The target is a CGNR zinc finger domain-containing protein. Its sequence, which may represent one domain of the full protein, is: MIEPQVIEEFLNTVDERQFRRHGENHVATEHLSSPQALAGWLAAHHLASGDRELTAADLTATTTLRTALRQSLLGDRDGGAATALADYPLRLVPDPDGGLRVAACTGRPWLDAIVAAVAAGAARDDWKRIKLCAAPDCRWAFHDTSRSGRGRWCSMEVCGNRHKTRTYRERHQQA

The site combines a helical stretch, including target Q36, A37, A39, G40, W41, A43 and A44, with loop residues such as D15, R17, T29, H31, H46 and W140.

The starting design is a 64-residue minibinder: RISREEAERVLRRIRRELEARFGPSKRLRLLINYEHTVYFHRYSFYDPEDFYRSLLRKLLRILQ

All structures and binding outcomes here are computed, and none has been measured. Each variant is compared with the parent, the best design up to that point. Swaps always refer to the binder.

The first variant combines L31F and V38Y on the binder's second helix, where L31 packs on target A44 and V38 on target H31. It underperforms the starting design in silico and yields no reliable pose. One or both aromatic rings may be too bulky for these contacts.

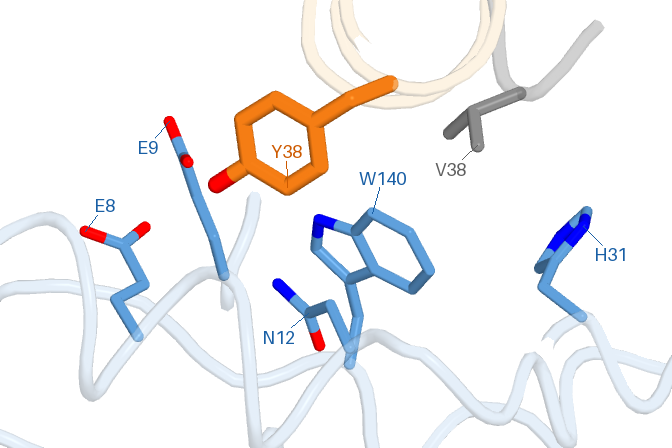
V38Y near target N12, H31 and W140, with the old side chain gray, the new one orange and target residues blue. In every panel, a dashed line is a polar contact in that particular model; the discussion ignores those that don't recur across predictions.

Next, L31M is paired with R42Q. The leucine rests on target A44, while the arginine packs on target W140 and hydrogen-bonds through its backbone to target R17, a nearby like charge. This variant outperforms in silico and becomes the parent.

Binder M31 covers target A43 as well as A44. Binder Q42 keeps the W140 and R17 contacts and adds hydrogen bonds to target H31 and the N12 backbone, while binder E35 now reaches target A44. Broader nonpolar packing or relief of charge repulsion could explain the gain, but neither swap is tested alone.

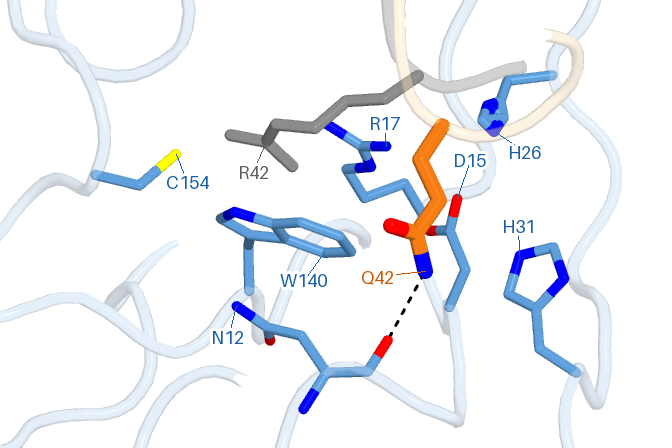
R42Q among target N12, R17, H31 and W140.

V38E and I62V follow. Binder V38 lies against target H31, and I62, on the third helix, packs on target A44 while its backbone hydrogen-bonds to target H46. The pair underperforms badly in silico, leaving the pose uncertain. Burying a charge and shortening a nonpolar contact could both be costly.

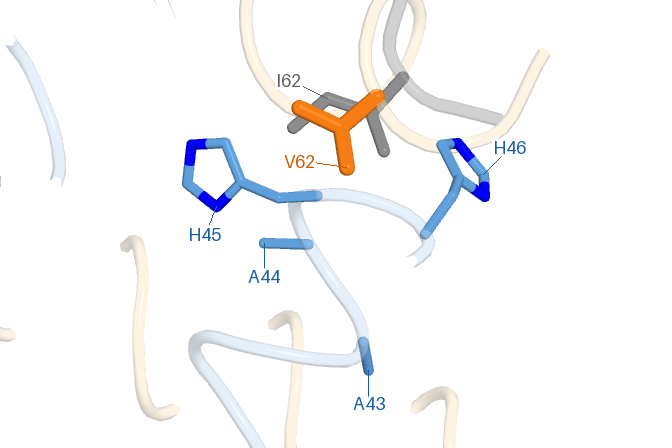
I62V beside target A44 and H46, overlaid on the parent's pose.

Another variant carries R27N and H41Q. Binder R27 packs on target A43 and hydrogen-bonds to its backbone and to target H46. Binder H41 nestles against target D15, T29 and H31, hydrogen-bonding to D15, T29 and the V27 backbone. In silico, the variant underperforms by a wide margin, with no dependable pose. Asparagine probably lacks arginine's reach, and glutamine may not reproduce the ring's bonding geometry.

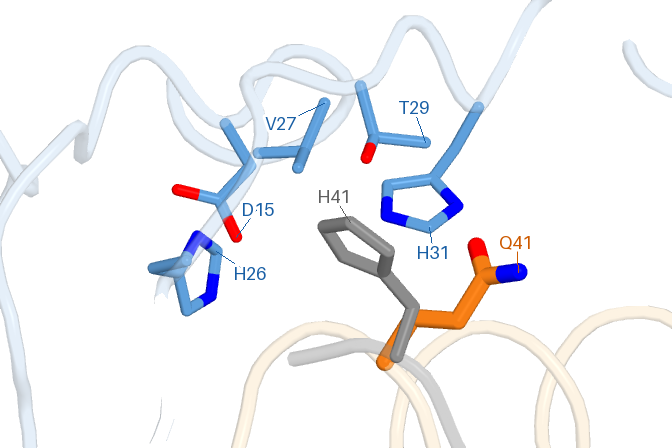
H41Q with target D15, V27, T29 and H31.

E35D and S44R alter a helix residue touching target A44 and a loop residue touching target H22, respectively. Together they sharply underperform in silico. No convincing pose emerges to explain this, though aspartate is shorter and less suited to helices, and arginine needs much more room than serine.

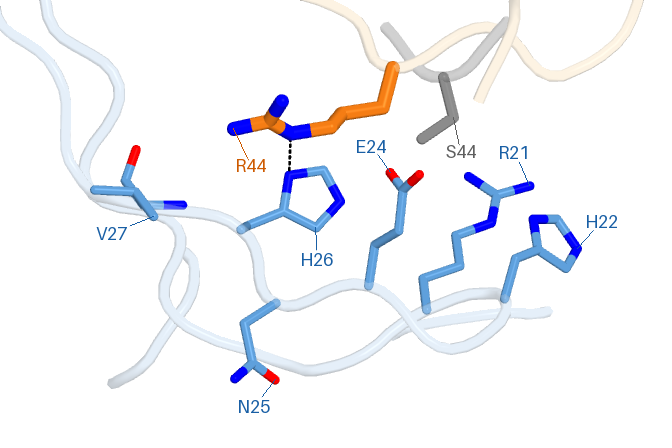
S44R near target R21, H22 and E24.

I62V is then tested alone, at the isoleucine that meets target A44 and H46. It underperforms in silico, and its placement is uncertain. Valine retains the backbone groups, so lost side-chain packing is the likelier cause. The drop is milder than with V38E included, suggesting that the glutamate carries its own cost.

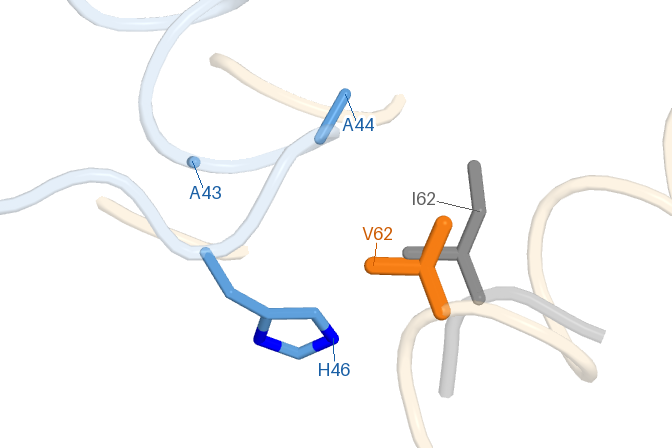
I62V next to target A43, A44 and H46.

V38Q and I62Y revisit the binder residues that pack on target H31 and A44. This combination heavily underperforms the parent in silico, without a trustworthy pose. Both swaps introduce larger, more polar side chains where compact hydrocarbons may fit best.

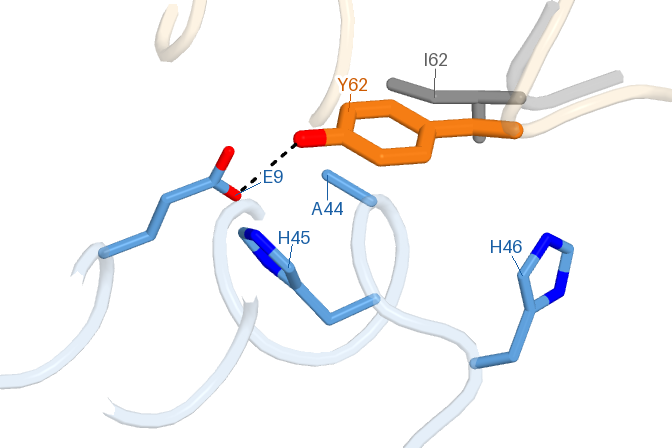
I62Y beside target A44, H45 and H46.

L30Y replaces a second-helix leucine that only grazes target Q36, A39 and G40. The variant strongly outperforms in silico and takes over as parent.

Binder Y30 packs against target Q36 and A39, probably because its broad ring spans a gap that leucine leaves open. Elsewhere, binder E35 loses its packing on target A44, and the hydrogen bonds from binder H41 to target D15 and binder Q42 to the target N12 backbone disappear. Better packing can apparently outweigh such losses.

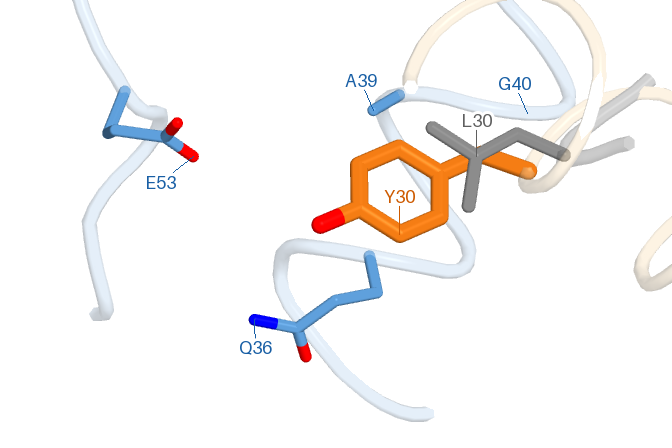
L30Y with target Q36, A39, G40 and E53.

Y39W changes a binder tyrosine with no consistent target contact. In silico it underperforms severely, and no reliable pose is found. Interface contacts do not explain this, although the larger ring might disturb the binder's own fold.

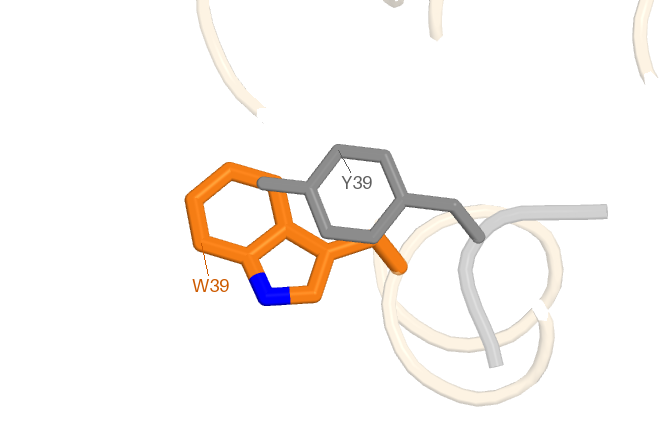
Y39W, with no target residue close enough to be drawn.

M31K and I62N affect residues that both pack on target A44, with the methionine also covering target A43. The result greatly underperforms in silico and cannot be placed with confidence. Alanine's methyl group offers no partner for a charge or an amide, so either swap may forfeit favorable nonpolar contact.

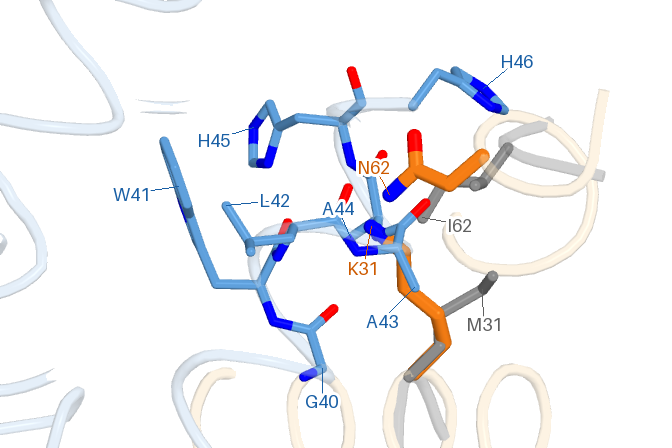
M31K and I62N around target A43, A44 and H46, overlaid on the parent's pose.

T37S removes a methyl group from a threonine that just brushes target H31. Small as it is, the swap underperforms by a large margin in silico, with no settled pose. That faint contact hardly accounts for the loss, and the methyl may instead support packing within the binder.

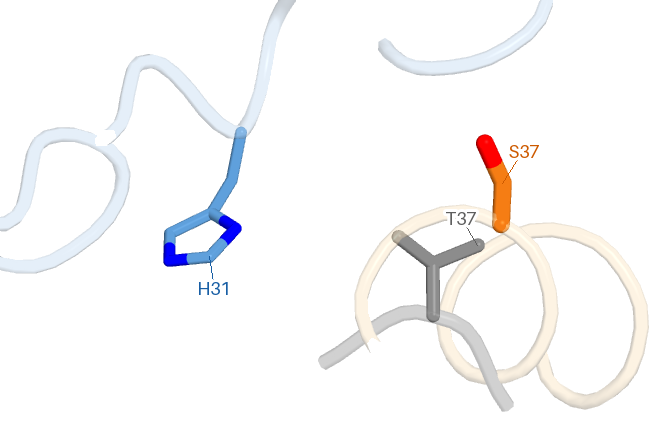
T37S beside target H31.

Y30A and Y34W come next. Binder Y30 covers target Q36 and A39, while Y34 lies among target H31, A37, G40 and W41. The variant substantially underperforms in silico and lacks a credible pose. Alanine gives up the ring at position 30, and tryptophan may overfill the space at 34.

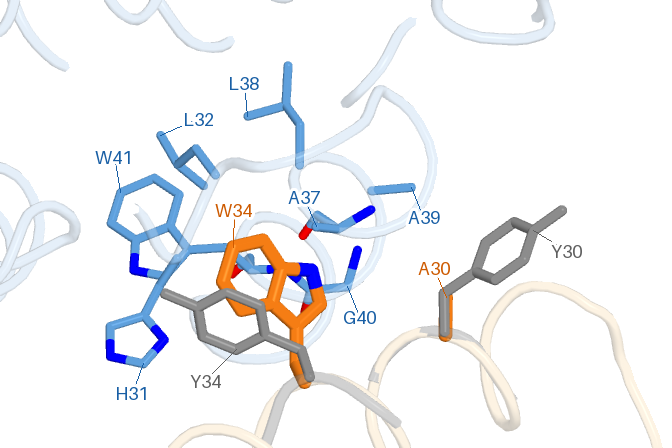
Y30A and Y34W near target H31, A39, G40 and W41, overlaid on the parent's pose.

The same tyrosines, with the same contacts, are changed by Y30N and Y34H. This pair also underperforms markedly in silico, its pose unresolved. Smaller, more polar side chains probably cover the target helix less well, though their separate effects are unknown.

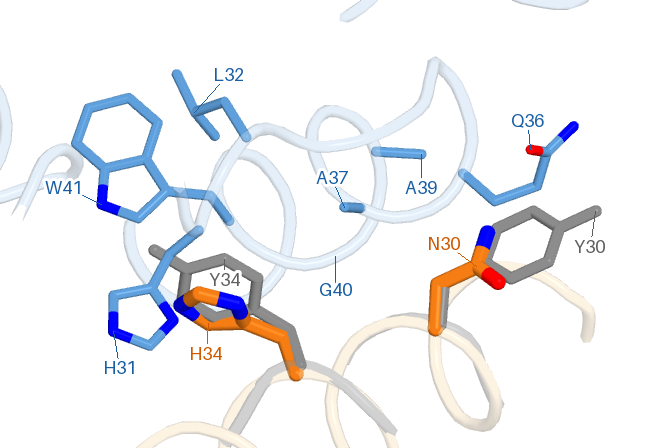
Y30N and Y34H near target H31, Q36, A39 and W41, overlaid on the parent's pose.

E35L is combined with Q42R, which restores the starting arginine. In the parent, E35 scarcely reaches target A44 and Q42 hydrogen-bonds to target H31. The variant outperforms by a wide margin in silico, so both swaps are carried forward.

Binder L35 packs on target A44. Binder R42 gives up the H31 bond and packs on target W140, again close to the positive charge of target R17. Leucine plausibly suits the alanine surface better than glutamate, but the credit cannot be divided. The result also cautions against attributing the earlier gain to removal of the arginine.

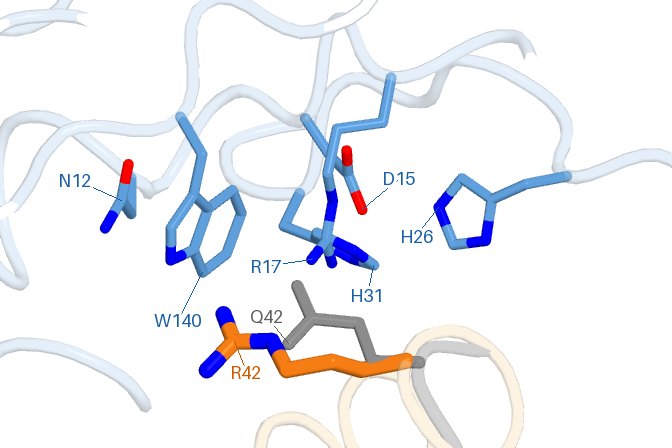
Q42R among target R17, H31 and W140.

M31S shortens the methionine lying across target A43 and A44. On its own, it drastically underperforms the new parent in silico and gives no firm pose. Serine is probably too short and polar to cover those methyl groups.

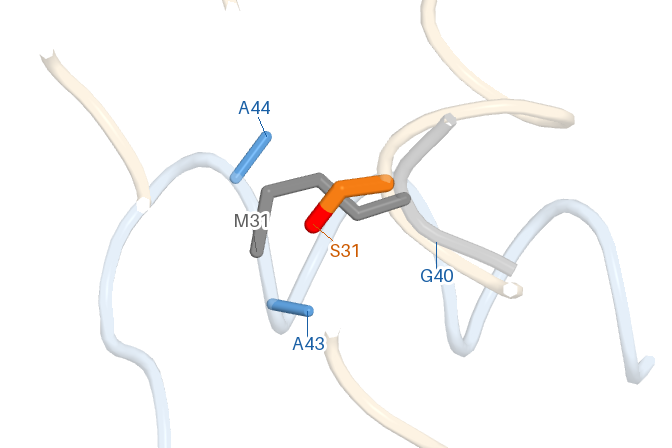
M31S beside target G40, A43 and A44, overlaid on the parent's pose.

Y34V is paired with H41R. Binder Y34 packs on target H31, A37, G40 and W41. Binder H41 touches target D15 and H26 and hydrogen-bonds to target T29, H31 and the V27 backbone. In silico the pair underperforms steeply, leaving no reliable pose. Valine cannot fill a tyrosine's space, and arginine may fit the loop poorly despite the nearby aspartate.

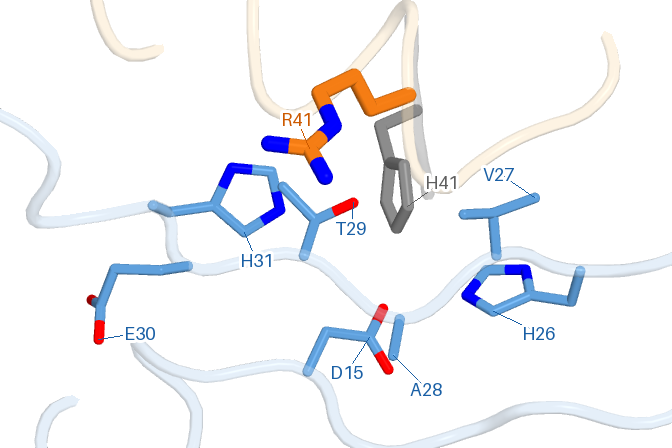
H41R with target D15, H26, T29 and H31, overlaid on the parent's pose.

The best design overall is the parent produced by E35L and Q42R. It differs from the start by L30Y, L31M and E35L, far outperforms it in silico, and has a confidently predicted interface. Its sequence is: RISREEAERVLRRIRRELEARFGPSKRLRYMINYLHTVYFHRYSFYDPEDFYRSLLRKLLRILQ

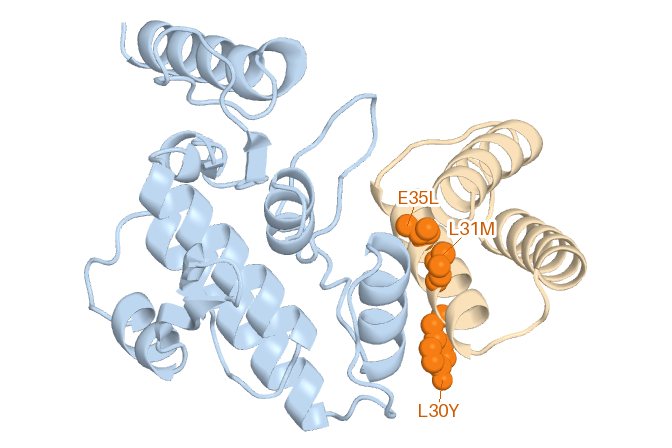
The whole final complex, with the target pale blue, the binder pale orange and side chains that differ from the start as orange spheres.

For this target, the predictions favor broad packing over the small residues of its helix. Binder Y30 covers target Q36 and A39, and binder Y34 sits among target H31, A37, G40 and W41. The target's A43 and A44 patch suits sizable nonpolar side chains, supplied by binder M31, L35 and I62. Alongside them, binder R27 packs on target A43 and binder K26 forms a salt bridge with target E53.

Toward the target's loops, the predictions favor a compact valine at binder position 38 against target H31, and a histidine at 41 to hydrogen-bond with target T29, H31 and the V27 backbone. Arginine at binder position 42 is compatible with packing on target W140 despite the neighboring R17.

They disfavor shortening binder M31 or I62, placing short polar groups against the alanine patch, and changing binder T37 to serine or Y39 to tryptophan, even though those two contribute little direct contact. Replacing binder Y34, V38 or H41 also looks risky, though that evidence comes only from paired swaps.